Q: How can a nanobody grip a site where greasy and aromatic side chains sit among polar groups, across strands and loops? The target is a DUF2716 domain-containing protein from Streptomyces.

Target: MTTTRGQLEWLPEPGTFWHVEASLHFDAVLISRHLGLKVIEHLGDRCGAIICDAWSRMLFFLTPPDSTMGWDERETNACGPSTFVAVPPLGAPEHLLHWAREPDEERLFTEAEALRRAIRQTIAVTLGPRTEHFG

Starting nanobody: EVQLVESGGGVVQPGGSLRLSCVASRIFSLGSLMAWYRQTPGNQRDWLATISFFGGTAYADSVKGRFTVSRDNAKNTVYLQMNSLRPEDTALYYCRDELTGYWGQGTLVTVSS

Structure prediction before any mutation:
Amino acid sequence: MTTTRGQLEWLPEPGTFWHVEASLHFDAVLISRHLGLKVIEHLGDRCGAIICDAWSRMLFFLTPPDSTMGWDERETNACGPSTFVAVPPLGAPEHLLHWAREPDEERLFTEAEALRRAIRQTIAVTLGPRTEHFG
Amino acid sequence: EVQLVESGGGVVQPGGSLRLSCVASRIFSLGSLMAWYRQTPGNQRDWLATISFFGGTAYADSVKGRFTVSRDNAKNTVYLQMNSLRPEDTALYYCRDELTGYWGQGTLVTVSS
């Protein structure tokens, strides 16, 4: 038994939820569940861990720490310094905050640029061209 | 770990209004789920309303249309606006962090008959 499993010190003990400061261990990109499920399809095997907030119908894609600086993608929000993210335990029930994709040593994070491209592709197909008014 | 402090309780006549506040000791997490409950002596705590970090809400049928939950994330505060109060709304009101299970100390609301 190695100590590498203990390197996920931000992963809650079974049966508990933790509030974790972003940027220390990960950043996160938030998108609606509807769009996020399509983003997963575009990412394929490059998709890292994903938290699902069933109540808000949101997905939180985990990305490397500090990877969301200057994030400005349509229909998304980024979580970096000075924010906290609720993290579920492994096996949390699906009607609560839970893992849509559990942390995996080989693919813990979705890389920010891959995620950005997948989001742009999803939005272009799903929502069509951006419409803006000059007010 | 997180402390929750309710305030705003008091005595009000039937048909009146009160606004309760619940202040958290730290900033709310993305994914936080906060709720209001109430309890009368000898009974279980009854769920009233829930609000997600992004403002999604749900209400118990007994208060739907009369109570409104809201939040100000910049102030680490969740509110319960209670309108059209009835004697049966008399209770100790608690806020709760639904993910961690932590409760506030409660604030008393009395609706005079």

A: It must cover nonpolar surface without stranding polar groups away from water. All structures and binding effects here are computed, not measured. Numbering runs sequentially along each chain, without an antibody scheme.

Q: How do Ser29 to Ala and Leu30 to Ile, in the binder's CDR1 loop, affect the bound state?

A: It is predicted to be stabilised, and both substitutions enter the working design. Ala29 loses serine's hydrogen bond to target His19 but still rests against His19, Phe84, Val85 and Ala86. Ile30 keeps the backbone hydrogen bonds to target Phe84 and Ala86 and the contacts with target Leu30 and Cys79. It also reaches target Phe60, as binder Phe54 now does, while binder Arg26 stops packing against His19. Better nonpolar fit may explain the gain, though neither substitution is isolated.

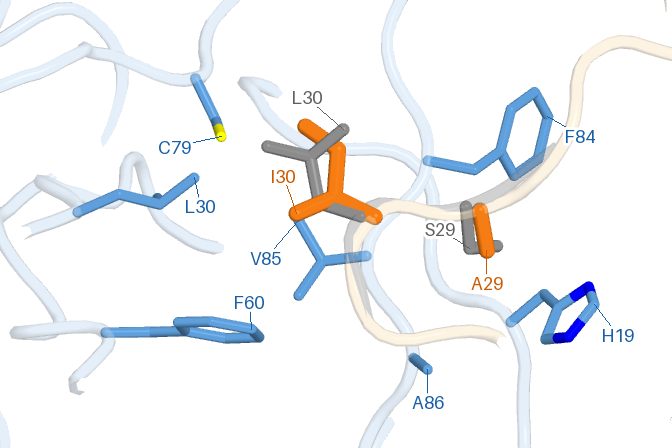
Ser29 to Ala and Leu30 to Ile near target His19, Phe60 and Phe84, with old side chains gray, new ones orange and target residues blue. These views use one predicted model apiece and draw its polar contacts as dashes; the discussion ignores those that don't recur across predictions.

Q: If the binder carried Leu99 to Glu in CDR3, would binding strengthen?

A: No, it is predicted to weaken greatly. Leucine touches target Phe17 and Leu97; glutamate keeps only Phe17, and its charge probably suits this greasy patch poorly.

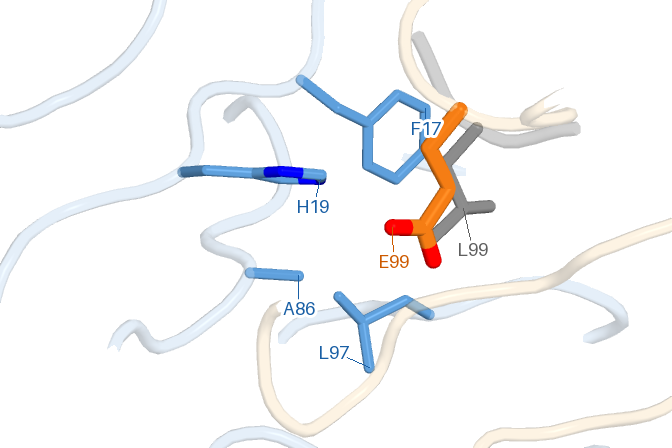
Leu99 to Glu beside target Phe17 and Leu97.

Q: Does Gly31 to Arg in CDR1 make the binder stick better?

A: No, predicted binding is far worse. Glycine grazes target Asp53, Phe60, Ala86 and Leu97, perhaps leaving no room for arginine. The variant cannot be placed reliably.

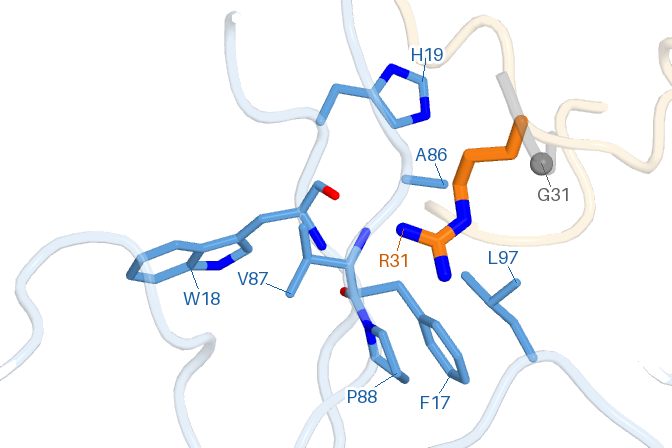
Gly31 to Arg, overlaid on the earlier pose, near target Phe17, Ala86 and Leu97.

Q: What does Leu99 to Met do to the bound state?

A: It is predicted to be strongly destabilised. Methionine still meets target Phe17 and Leu97, so the contacts do not explain the loss.

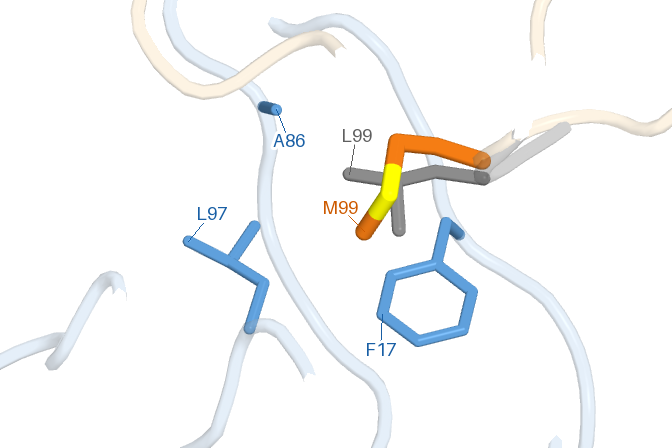
Leu99 to Met beside target Phe17 and Leu97.

Q: Would Ile27 to Tyr with Ala29 to His strengthen binding?

A: No, it is expected to weaken sharply, and no dependable pose emerges. Ile27 lies against target Thr83 and Phe84, and Ala29 against His19 and Phe84 through Ala86. Either new ring might crowd this stretch.

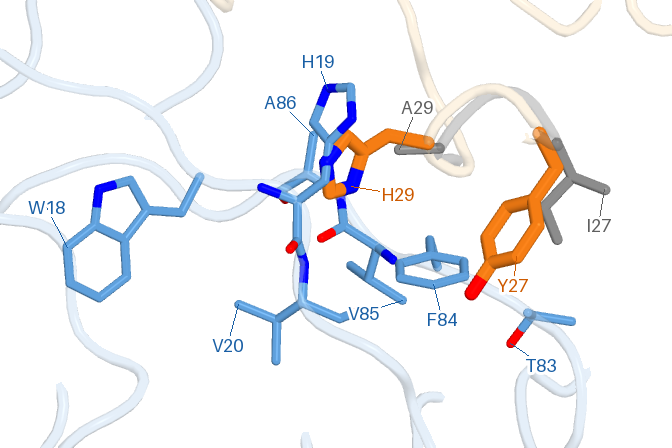
Ile27 to Tyr and Ala29 to His, overlaid on the earlier pose, near target His19, Thr83 and Phe84.

Q: Does Ala29 to Lys improve the grip?

A: No, modelled binding is far worse, with an uncertain pose. A long, charged side chain probably cannot fit where alanine nestles against target His19 and Val85.

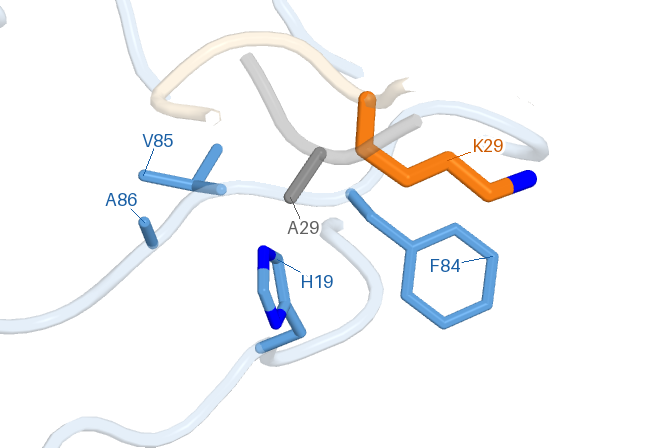
Ala29 to Lys beside target His19, Phe84, Val85 and Ala86.

Q: How does Arg26 to Ser in CDR1 affect the complex?

A: It is predicted to be greatly destabilised. Arginine leans on target Phe84, which serine may be too short to reach, but the new contacts cannot be established.

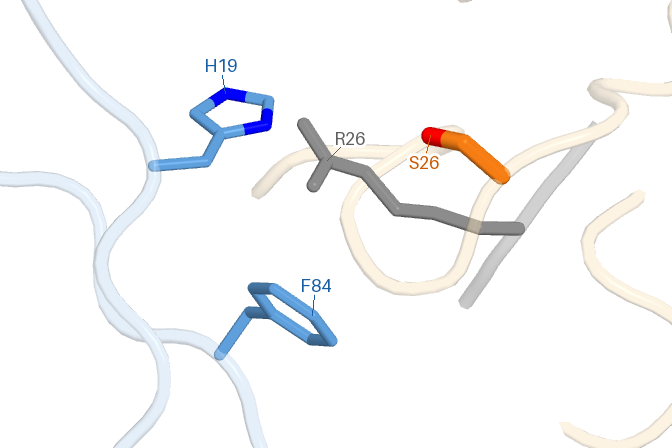
Arg26 to Ser, overlaid on the earlier pose, near target His19 and Phe84.

Q: With Ile30 to Asp and, in CDR3, Asp97 to Thr, would binding get stronger?

A: No, it is predicted to be much weaker, without a trustworthy pose. Binder Asp97 only brushes target His19, whereas Ile30 sits among target Leu30, Phe60 and Cys79. Burying a charge there is a plausible cause, though this round cannot separate the substitutions.

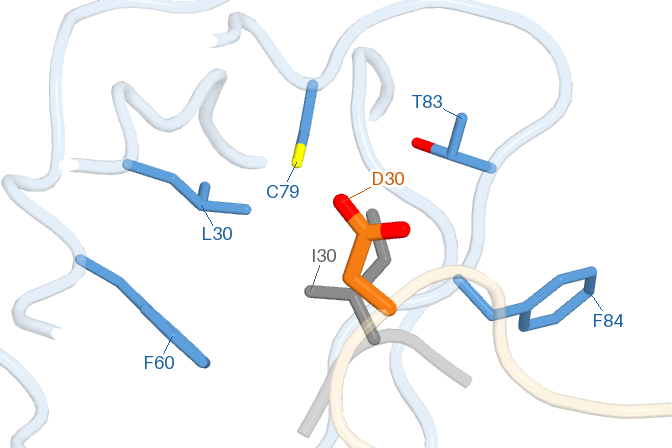
Ile30 to Asp, overlaid on the earlier pose, near target Leu30, Phe60 and Cys79.

Q: Does Thr100 to Ile in CDR3 make the binder stick better?

A: Yes, predicted binding improves, and Ile100 joins the working design. Threonine touches target His19; isoleucine adds Phe17, and binder Arg26 regains its packing against His19. A nonpolar side chain probably covers these rings better.

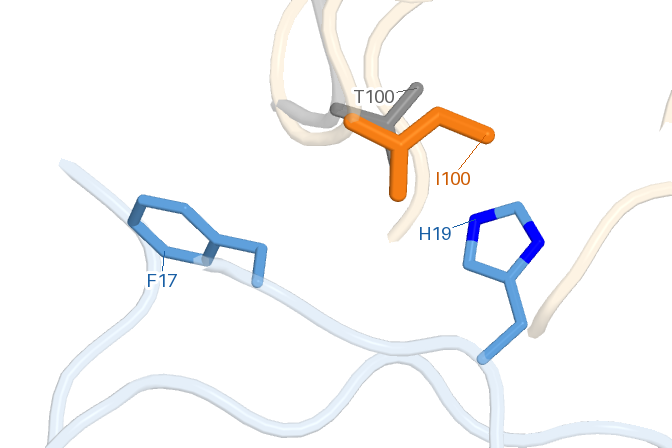
Thr100 to Ile beside target Phe17 and His19.

Q: What is the impact of Ile100 to Met on the bound state?

A: It is destabilised in the prediction. Methionine retains target Phe17 and His19 and adds Trp18, so lost contacts are no explanation. Its flexibility may carry a cost.

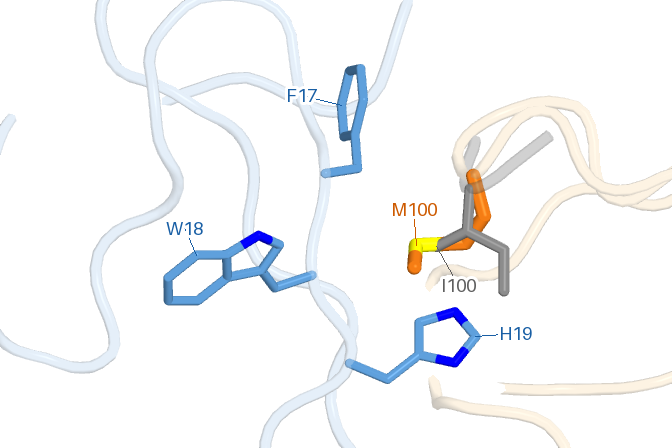
Ile100 to Met beside target Phe17, Trp18 and His19.

Q: Would Phe54 to Met in CDR2 tighten binding?

A: No, computed binding is far weaker, and the pose is unresolved. Phenylalanine spans target Leu30, Ser56, Met58 and Phe60, a surface that may need a broad, rigid ring.

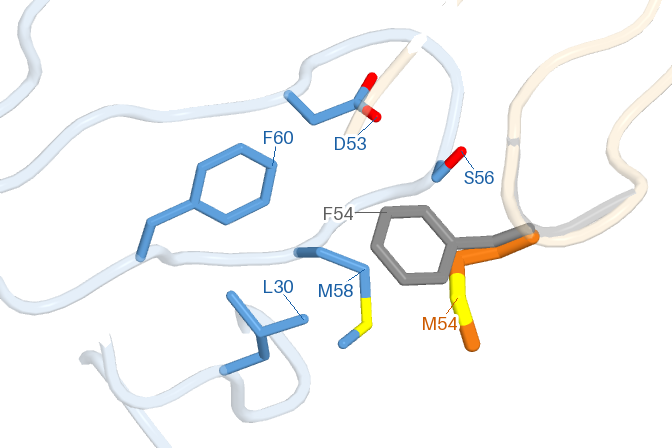
Phe54 to Met, overlaid on the earlier pose, near target Leu30, Met58 and Phe60.

Q: Do Gly56 to Asp in CDR2 and Ile100 to Thr help the binder stick?

A: No, predicted binding stays roughly level, and neither is kept. Glycine skims target Trp55; aspartate packs against it and hydrogen-bonds to target Ser56. Thr100 here retains target Phe17 and His19. Since threonine fares worse than isoleucine in the earlier comparison, a gain from Asp56 may offset a loss.

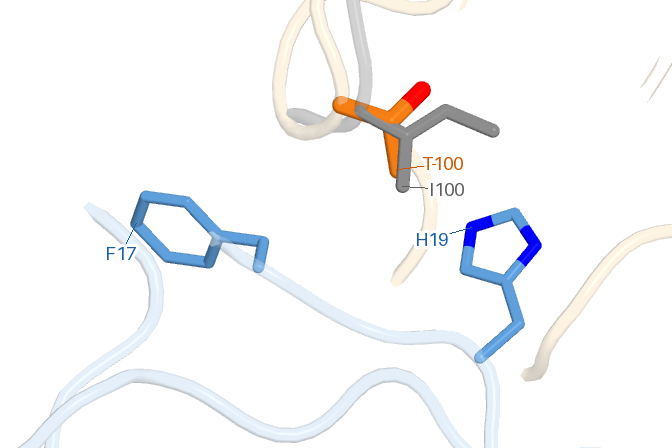
Ile100 to Thr beside target Phe17 and His19.

Q: How does Ser52 to Gly in CDR2 affect the bound state?

A: It is predicted to be stabilised, so the working design takes Gly52. Serine's hydrogen bond to target Ser56 disappears, and glycine hardly meets target Trp55, but binder Gly56 gains a backbone hydrogen bond to Trp55. Removing the side chain may let the loop settle better.

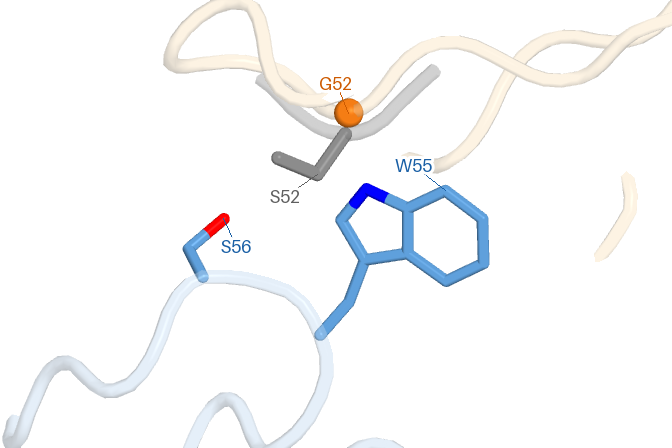
Ser52 to Gly beside target Trp55 and Ser56.

Q: If the binder carried Leu99 to Thr, would it hold more tightly?

A: No, its hold is expected to weaken. Shorter, more polar threonine keeps target Phe17 but loses Leu97.

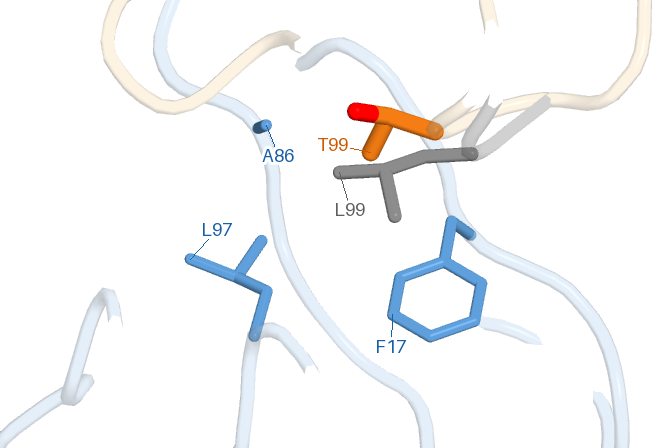
Leu99 to Thr beside target Phe17 and Leu97.

Q: Does Leu99 to Val improve binding?

A: No, predicted binding is far worse. Valine also keeps target Phe17 and misses Leu97, suggesting that greasiness without reach is insufficient. The contacts do not explain why it suffers more than threonine.

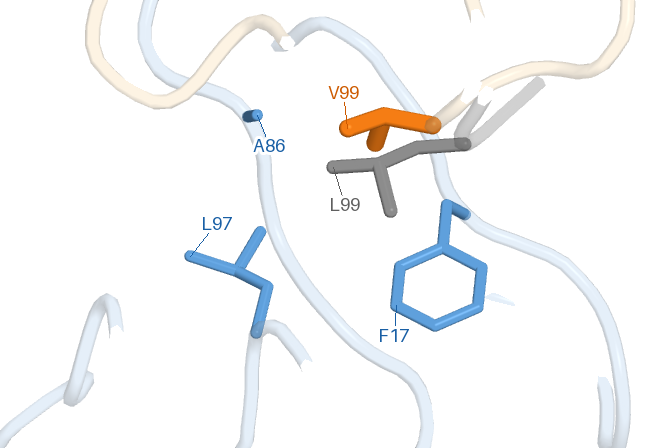
Leu99 to Val beside target Phe17 and Leu97.

Q: What do Phe28 to Met in CDR1 and Ile100 to Met do to the complex?

A: They are predicted to destabilise it. Position 28 loses its faint contact with target Phe84, Met100 again adds target Trp18, and binder Arg26 lets go of target His19 and Phe84. Met100 is unfavourable alone, so Met28's share is unclear.

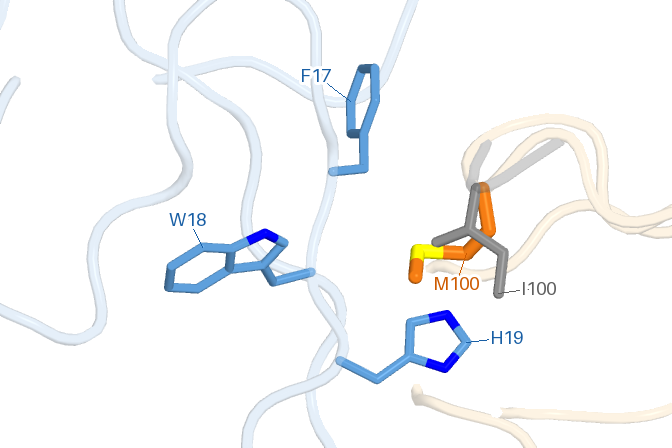
Ile100 to Met beside target Phe17, Trp18 and His19.

Q: Would Arg26 to Tyr make binding stronger?

A: No, modelled binding stays about the same, and Arg26 remains. Tyrosine packs against target His19 but gives up the hydrogen bond to it and the Phe84 contact, while binder Ile27 loses target Thr83. Ring packing may compensate.

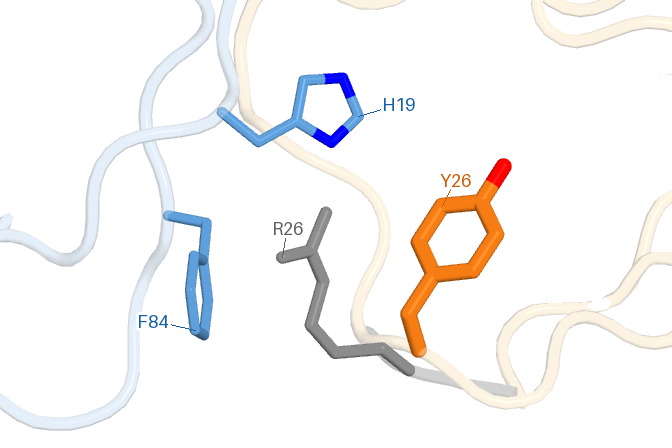
Arg26 to Tyr beside target His19 and Phe84.

Q: Do Ile27 to Val and Gly31 to Ile make the binder stick better?

A: No, predicted binding is much worse, with no reliable placement. Valine could reduce packing against target Thr83 and Phe84, while isoleucine could overfill glycine's space near target Phe60 and Ala86. Crowding would fit the Arg31 result, but either substitution may contribute.

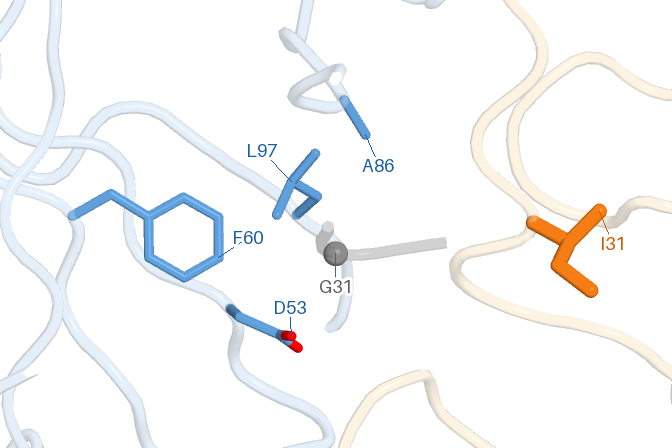
Gly31 to Ile, overlaid on the earlier pose, near target Asp53, Phe60, Ala86 and Leu97.

Q: Which design comes out best overall?

A: The one carrying Ser29 to Ala, Leu30 to Ile, Ser52 to Gly and Thr100 to Ile. It is predicted to bind far better than the start, with a confidently modelled interface.

Its sequence: EVQLVESGGGVVQPGGSLRLSCVASRIFAIGSLMAWYRQTPGNQRDWLATIGFFGGTAYADSVKGRFTVSRDNAKNTVYLQMNSLRPEDTALYYCRDELIGYWGQGTLVTVSS

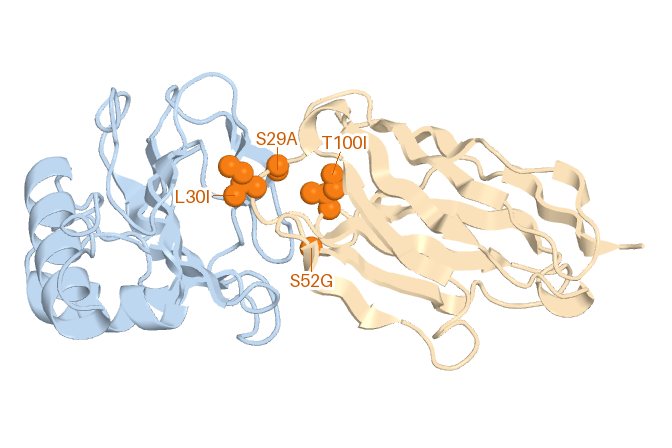
The final complex, with the target pale blue, the binder pale orange and side chains that differ from the start as orange spheres.

Q: What does this target want from a binder?

A: The predictions favour closely fitted nonpolar side chains around backbone hydrogen bonds. In CDR1, that means Ile27 against target Thr83 and Phe84, small residues at 29 and 31, and Ile30 against target Leu30, Phe60 and Cys79, its backbone paired with Phe84 and Ala86. Position 26 suits a large residue, arginine or tyrosine.

In CDR2, they favour aromatic Phe54 and glycine at 52, with binder Leu33, Thr50, Gly56 and Ala58 surrounding target Trp55. In CDR3, Leu99 bridges target Phe17 and Leu97, and Ile100 covers target Phe17 and His19.

They argue against bulk at binder positions 29 and 31, serine at 26, charged or shorter residues at 99, and probably charge at 30. Methionine fares poorly at 54, 99 and 100, suggesting that a nonpolar side chain also needs the shape to match its patch.